# Fitting a minibinder to a helix of RNA 2',3'-cyclic phosphodiesterase

A phenylalanine on a helix near the N-terminus is the landmark of this site on the target, the RNA 2',3'-cyclic phosphodiesterase of Amycolatopsis.

Target sequence: MSLFSALLPPVDVRASLRFALGVPRDVGERGGEDGAGDAAPRWTPESRWHVTLGFYGDDGPPGSPGDPARRLGLLREALAGRPPVTLRIEGAGTFPGVLWAAVHGGGLAGLAAAAGADLERRAYRPHLTLARWPREQNPPPAVARVLTAGCRTRSWTAREVVLLRGERIDGGTRYVPAGTVPLDGGARGGDGGGDTPSAPTGTAVHPERS

The 74-residue starting binder: MKNVKLSKGYTLLNVEVMKDGGIDYYIMFVRAPDGRRYYYVHEELNPVDELSDDELLDILEEQILDPSDFELVN

Predicted starting complex, target first:
Amino acid sequence: MSLFSALLPPVDVRASLRFALGVPRDVGERGGEDGAGDAAPRWTPESRWHVTLGFYGDDGPPGSPGDPARRLGLLREALAGRPPVTLRIEGAGTFPGVLWAAVHGGGLAGLAAAAGADLERRAYRPHLTLARWPREQNPPPAVARVLTAGCRTRSWTAREVVLLRGERIDGGTRYVPAGTVPLDGGARGGDGGGDTPSAPTGTAVHPERS
Amino acid sequence: MKNVKLSKGYTLLNVEVMKDGGIDYYIMFVRAPDGRRYYYVHEELNPVDELSDDELLDILEEQILDPSDFELVN
Repeated sequence: MSLFSALLPPVDVRASLRFALGVPRDVGERGGEDGAGDAAPRWTPESRWHVTLGFYGDDGPPGSPGDPARRLGLLREALAGRPPVTLRIEGAGTFPGVLWAAVHGGGLAGLAAAAGADLERRAYRPHLTLARWPREQNPPPAVARVLTAGCRTRSWTAREVVLLRGERIDGGTRYVPAGTVPLDGGARGGDGGGDTPSAPTGTAVHPERS
Repeated sequence: MKNVKLSKGYTLLNVEVMKDGGIDYYIMFVRAPDGRRYYYVHEELNPVDELSDDELLDILEEQILDPSDFELVN
């Protein structure tokens, strides 16, 4: 199952985005036959909304290179002393078969690089995936509606990075936290030197496949 | 609660209750007199019970008097 690091939007930002998108909430209360038709993409469940920083491939057993505990330790070393990042959502775009909300934040690219993002020749493009459809097909009409309206949220400050792993469940995937790394660098009023070494080790290796 | 008329030309559109980290978040979506949609967030730390509809309406009516803490919805 996949192992990756991410920033998670706070509850009100998620609620605001869901409200603005108009995604159906509870089909069961309406008898189950109204709702999404062929005109809608596969909406990413709110529980899986995230802004990816680094992708580390498949998880593995304890002591292996894919061990989540090992990756968490590497991530803690790599991100030590980094400050919180202020983010906002503004705008939307597409990749083939993917609708995303555009994410903005000063320092976000540096954080992603430290977390081991694959920074090939293209610049890091932070985003929050909203929906998918088969890439060989035209986008469903709802995609054009979101692109025209755009996405917009308040700014929020991310104070931790979450290491996530995918877990297969009935009919889908959920993301399970494997640990967190605080972003508490640059704290005002604090002059104490850290006892922990500040030399992070290597960049995480990841293929750019979701 | 949906489509509840409020003071000063506001309308309550929806209330979402979300729980995280020992906090109950009451996210109240409104339409303002300018025709735009906003939300206000009320937080209850380590609550015993959920707030009632009347308590939420009281909170929201107070915030309408000084809506500087409302957030714009797209």

The binder's second and third strands lie against the target helix, from Val11 to that phenylalanine, Phe19, while its tail reaches the target loop around Arg152. All structures and effects on binding here come from computation, not experiment. Each mutant is built from and compared with the reference, meaning the best binder so far.

## The helix face and the binder's tail

The first mutant has tyrosine in place of Met18, which touches target Val11 and Ala15, and serine in place of Phe29, which covers target Ala15, Ser16 and Phe19. It underperforms badly in silico. No reliable binding mode emerges; losing the ring at 29 or crowding position 18 could each be responsible.

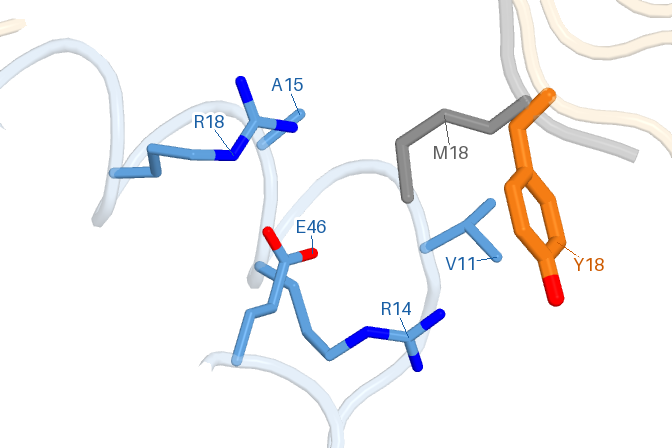
Tyrosine (orange) in place of Met18 (gray), overlaid on the earlier pose, with target Val11, Ala15 and Arg18 in blue. Dashes in these pictures mark polar contacts in a single prediction; the description keeps to bonds found in a majority of the models.

Next comes tryptophan in place of Asn74, which touches target Arg152 and hydrogen-bonds to the backbone of Ala149 and Gly150. Predicted binding is stronger, and this becomes the reference. The indole rests on target Arg152 and Thr153, and binder Val73 gains target Ala20, suggesting that broader packing outweighs the lost hydrogen bonds.

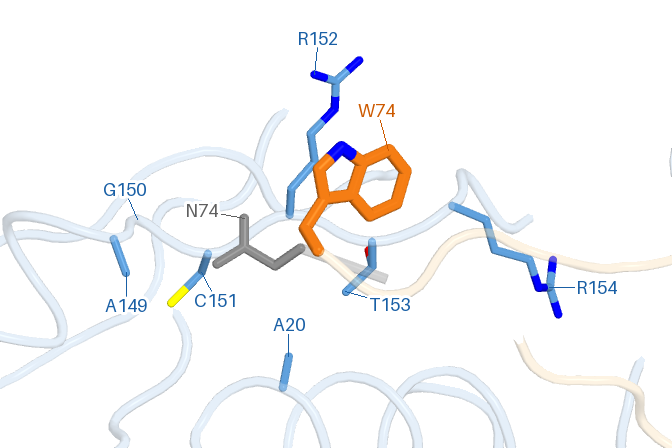
Tryptophan in place of Asn74, with target Ala149, Gly150, Arg152 and Thr153.

Phenylalanine in place of that Trp74 is paired with valine in place of Asp69, which has no lasting target contact. The mutant performs about equally in silico, so the reference stays. Val69 also finds no partner, while Phe74 keeps target Arg152 without Thr153, so a smaller ring may suffice.

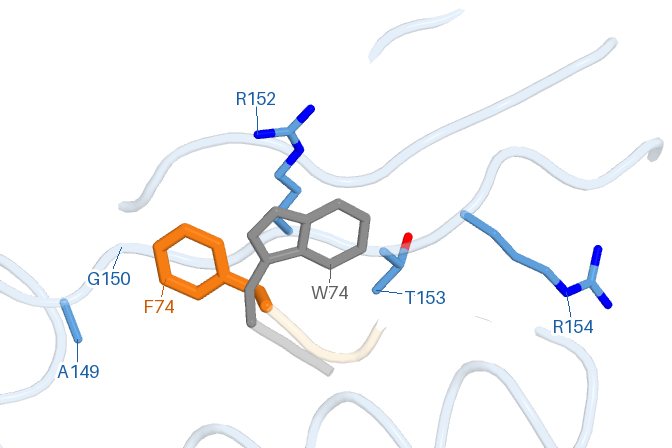
Phenylalanine in place of Trp74, with target Arg152 and Thr153.

## The second strand and its neighbors

Isoleucine goes in place of Asn14, which grazes target Phe19, and leucine in place of Val17, whose backbone hydrogen-bonds to target Arg25. The pair outperforms the reference in silico and is kept. Ile14 takes over from binder Leu13 against target Phe19, while Leu17 retains the backbone bond. Nonpolar packing at 14 is a plausible reason, though neither mutation is tested alone.

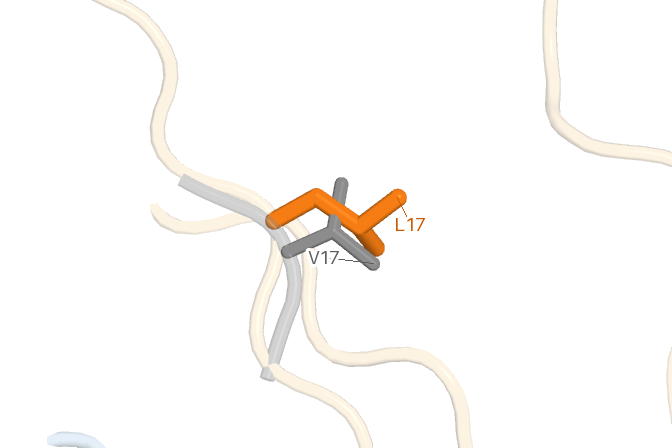
Leucine in place of Val17, with no target residue near enough to draw.

Another mutant puts isoleucine in place of Asp20, beside target Val11, and lysine in place of Arg37, against target Phe19. Predicted binding is much weaker. Both contacts survive, but the binder shifts and its Ile27 loses target Asp12. The contacts do not reveal which mutation is responsible.

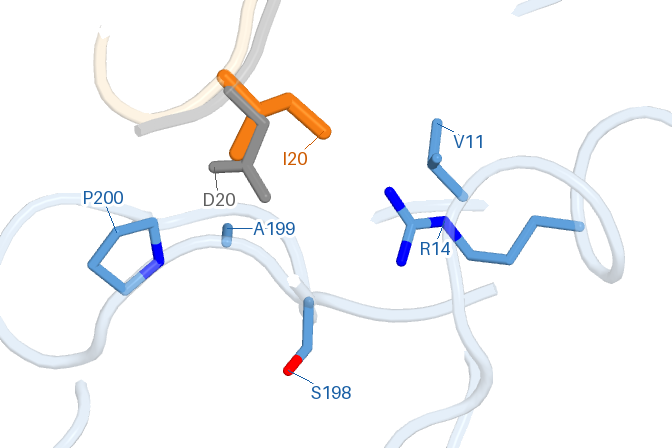
Isoleucine in place of Asp20, with target Val11 and Arg14.

## The tail and the arginine loop

Tyrosine in place of Glu71, which touches target Arg154, arrives with phenylalanine in place of Trp74, which lies on target Arg152 and Thr153. Stronger predicted binding makes this the reference. In an adjusted pose, Tyr71 meets target Arg154 and Gly202, and Phe74 holds both of tryptophan's partners. The added ring at 71 may supply useful surface, but its effect is not isolated.

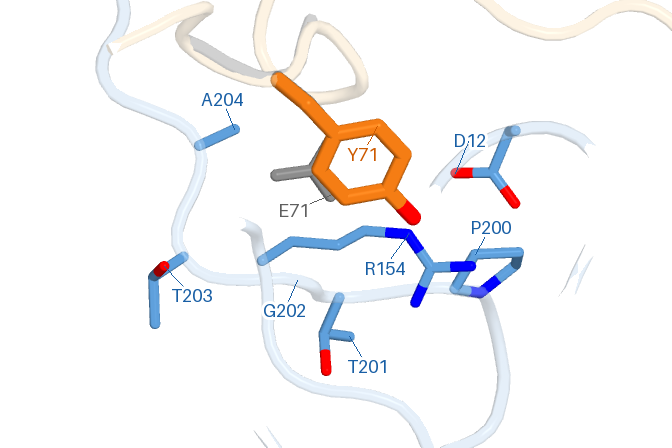
Tyrosine in place of Glu71, with target Arg154 and Gly202.

## The sheet across the helix

Now valine stands in place of Ile14, a partner of target Phe19, and lysine in place of Ile27, which sits over target Val11, Asp12 and Ala15. The mutant underperforms by a wide margin in silico. It has no dependable docked arrangement, perhaps because lysine brings charge into a tightly packed patch, although the smaller valine may contribute.

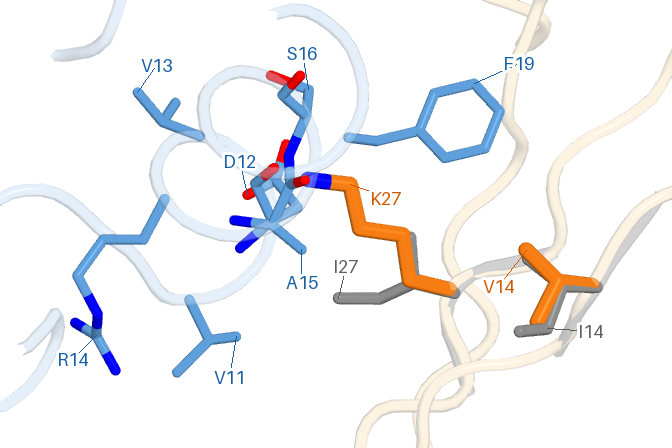
Lysine in place of Ile27 and valine in place of Ile14, overlaid on the earlier pose, with target Val11, Asp12, Ala15 and Phe19.

A single mutation puts tryptophan in place of Asp20, which by now only brushes target Val11. Predicted binding is weaker. Yet the new residue touches target Val11, Ser198, Ala199 and Pro200 and hydrogen-bonds to the Ser198 backbone. The binder also moves, so these local gains may cost it fit elsewhere.

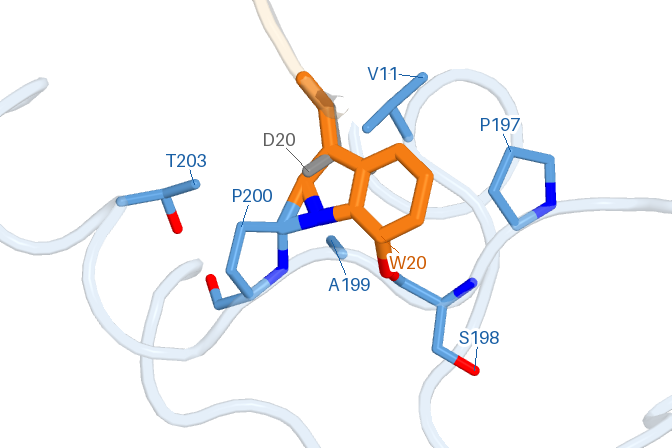
Tryptophan in place of Asp20, with target Val11, Ser198, Ala199 and Pro200.

Aspartate in place of Ile14, which leans on target Phe19, is combined with arginine in place of Tyr38, which has no regular partner. This underperforms in silico. The pose changes, Arg38 stays unengaged, and Asp14 merely skims target Arg25. A carboxylate is probably a poor substitute for hydrocarbon beside Phe19.

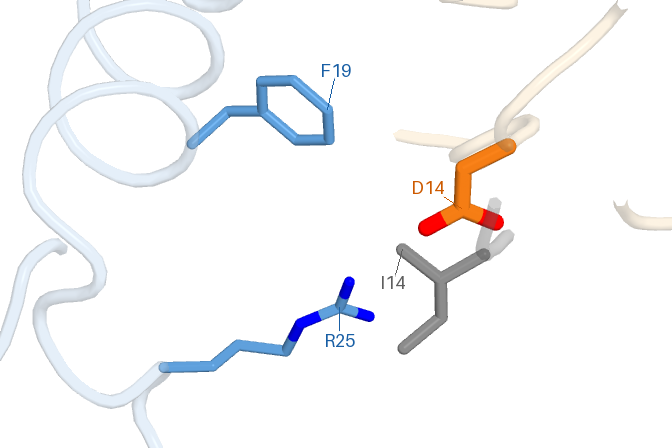
Aspartate in place of Ile14, with target Phe19 and Arg25.

Binder Tyr39 hydrogen-bonds to target Asp12 and lies against it and Ser16, whereas binder Pro67 makes no persistent contact. With asparagine in place of Tyr39 and alanine in place of Pro67, predicted binding is far weaker. No convincing complex forms. Asparagine is likely too short to do tyrosine's job, though removing proline could also loosen its loop.

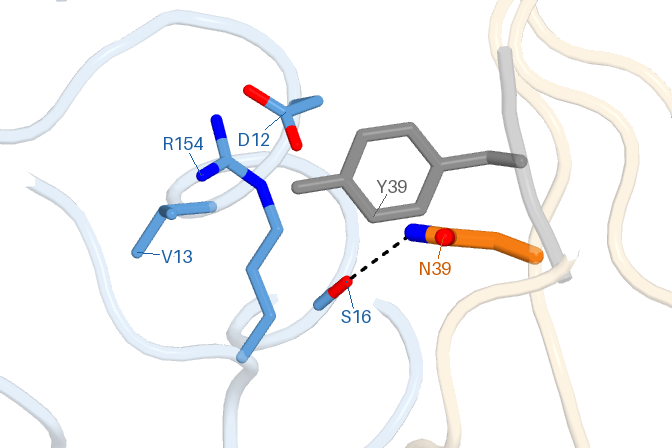
Asparagine in place of Tyr39, with target Asp12 and Ser16.

Alanine in place of Pro67 appears again, now with methionine in place of Phe29, the ring spanning target Ala15, Ser16 and Phe19. The mutant underperforms severely in silico. Met29 keeps only Phe19, and as the binder shifts, its Val73 loses that residue. Ala67 gains packing and a backbone hydrogen bond with target His206, apparently too little to offset thinner coverage of the helix.

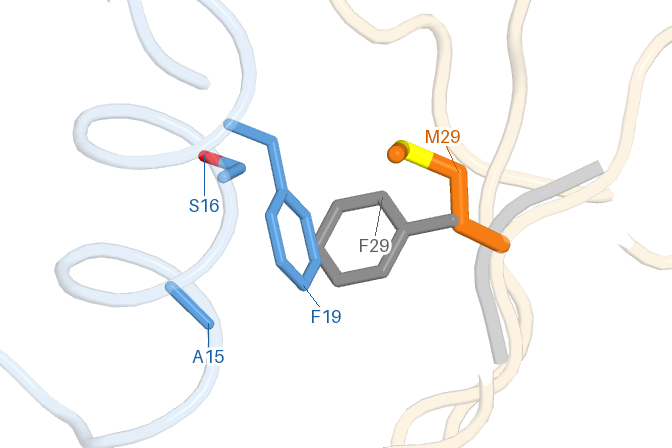
Methionine in place of Phe29, with target Ala15, Ser16 and Phe19.

## The binder's terminal and central phenylalanines

Asparagine returns in place of Phe74, which touches target Arg152 and Thr153, alongside lysine in place of Leu45, which lacks a stable contact. Predicted binding is essentially unchanged, and neither mutation is kept. The pose moves, Asn74 retains only Arg152, and Lys45 finds no partner. The contacts leave the tie unexplained.

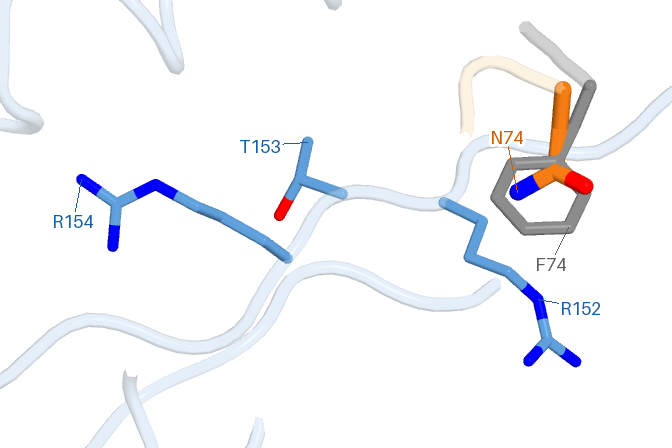
Asparagine in place of Phe74, with target Arg152, Thr153 and Arg154.

The following mutant has tryptophan in place of Phe29, over target Ala15, Ser16 and Phe19, and isoleucine in place of Leu17, now only glancing off target Arg25. Predicted binding is much weaker. Both positions keep their partners, but the binder is displaced: Ile14 loses target Phe19 and Ile27 loses target Ala15. The larger ring may be lifting its neighbors off the helix.

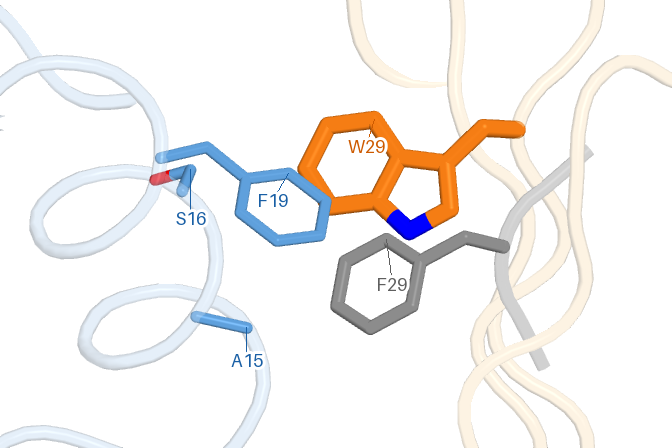
Tryptophan in place of Phe29, with target Ala15, Ser16 and Phe19.

Asparagine in place of Phe74 is then tested alone, removing the ring from target Arg152 and Thr153. It underperforms in silico. In a shifted pose, Asn74 touches Arg152 and regains its hydrogen bonds to the backbone of target Ala149 and Gly150. Aromatic packing seems worth more here, although the tie seen alongside Lys45 suggests that context matters.

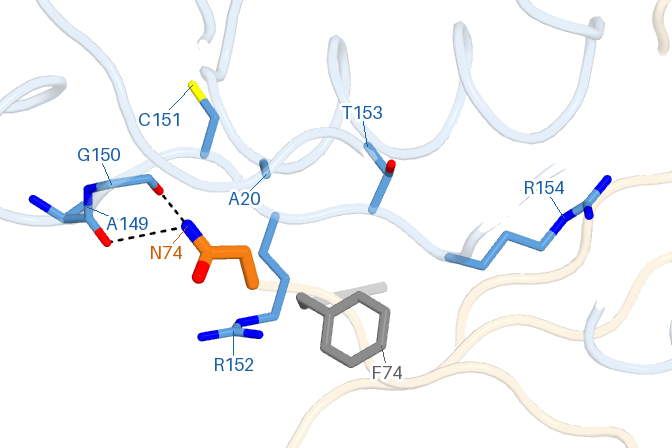
Asparagine in place of Phe74, with target Ala149, Gly150, Arg152 and Thr153.

## The third strand and its surroundings

Histidine in place of Tyr25, a neighbor of target Val11, comes with lysine in place of Leu65, a helix residue without a consistent target contact. The mutant outperforms the reference in silico and replaces it. His25 still touches Val11 and Lys65 remains free, but the pose shifts so that binder Ala32, Tyr38 and Pro67 meet target Pro200. The benefit may be indirect, and cannot be assigned to either mutation.

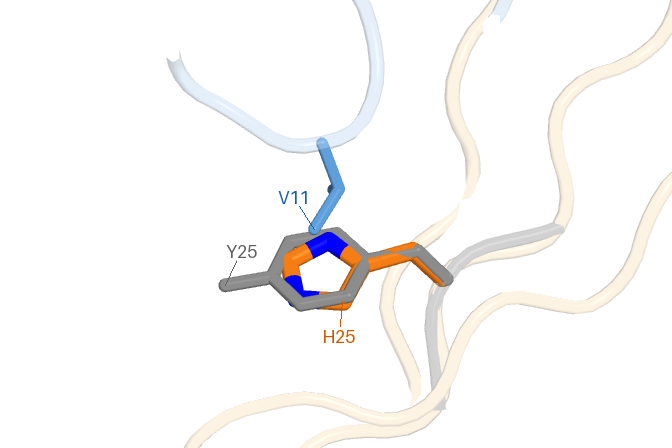
Histidine in place of Tyr25, with target Val11.

Tyrosine goes in place of Phe29, still on target Ala15, Ser16 and Phe19, and serine in place of Tyr38, now on target Pro200. Predicted binding is far weaker. Tyr29 hydrogen-bonds to the Ala15 backbone but packs only against Phe19. The binder moves, its Ile14 leaves Phe19, and its positions 32, 38 and 67 lose Pro200. Both the added hydroxyl and the missing ring at 38 could be costly.

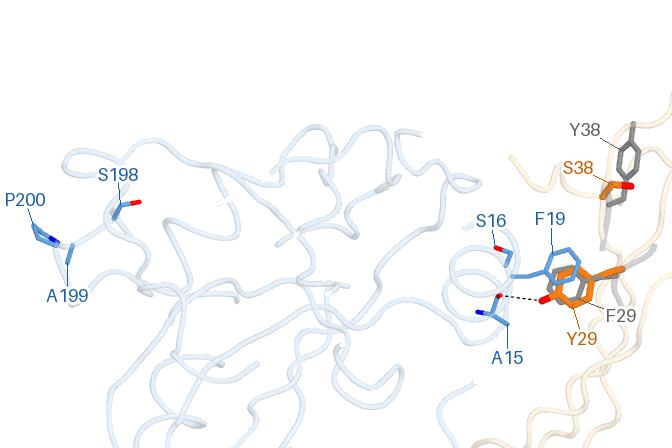
Tyrosine in place of Phe29 and serine in place of Tyr38, with target Ala15, Ser16, Phe19 and Pro200.

## The whole interface

The best design carries Ile14, Leu17, His25, Lys65, Tyr71 and Phe74. Its interface is confidently modelled, and its predicted binding is much stronger than the starting binder's.

Final sequence: MKNVKLSKGYTLLIVELMKDGGIDHYIMFVRAPDGRRYYYVHEELNPVDELSDDELLDILEEQIKDPSDFYLVF

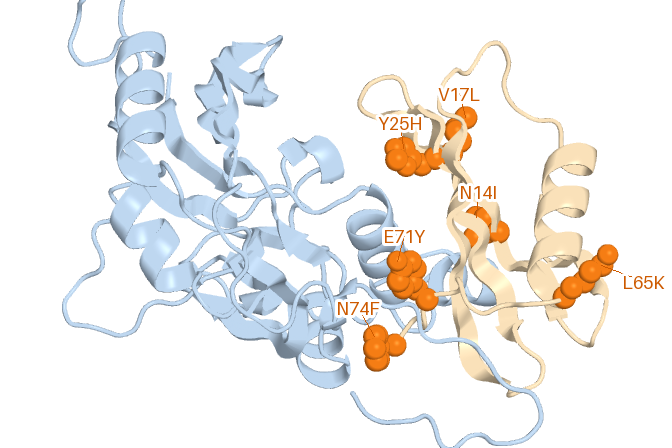
The final complex, with the target pale blue, the binder pale orange and side chains that differ from the start as orange spheres.

The predictions favor a closely fitted, mostly nonpolar sheet over the target helix: binder Ile14 on target Phe19, and binder Met18, Ile27 and Phe29 around target Ala15. Phenylalanine looks best at 29, since every replacement fares far worse in silico, though always with a second mutation. Polar support comes from binder Tyr39 bonding to target Asp12 and from binder Glu16, never varied, pairing with target Arg18.

At the edges, the predictions favor aromatic rings at binder positions 71 and 74, against target Arg154 and Arg152, and a pose that gathers binder Ala32, Tyr38 and Pro67 around target Pro200. They argue against charge at binder positions 14 and 27, bulky nonpolar residues at 20, and new peripheral contacts gained at the expense of packing on the helix.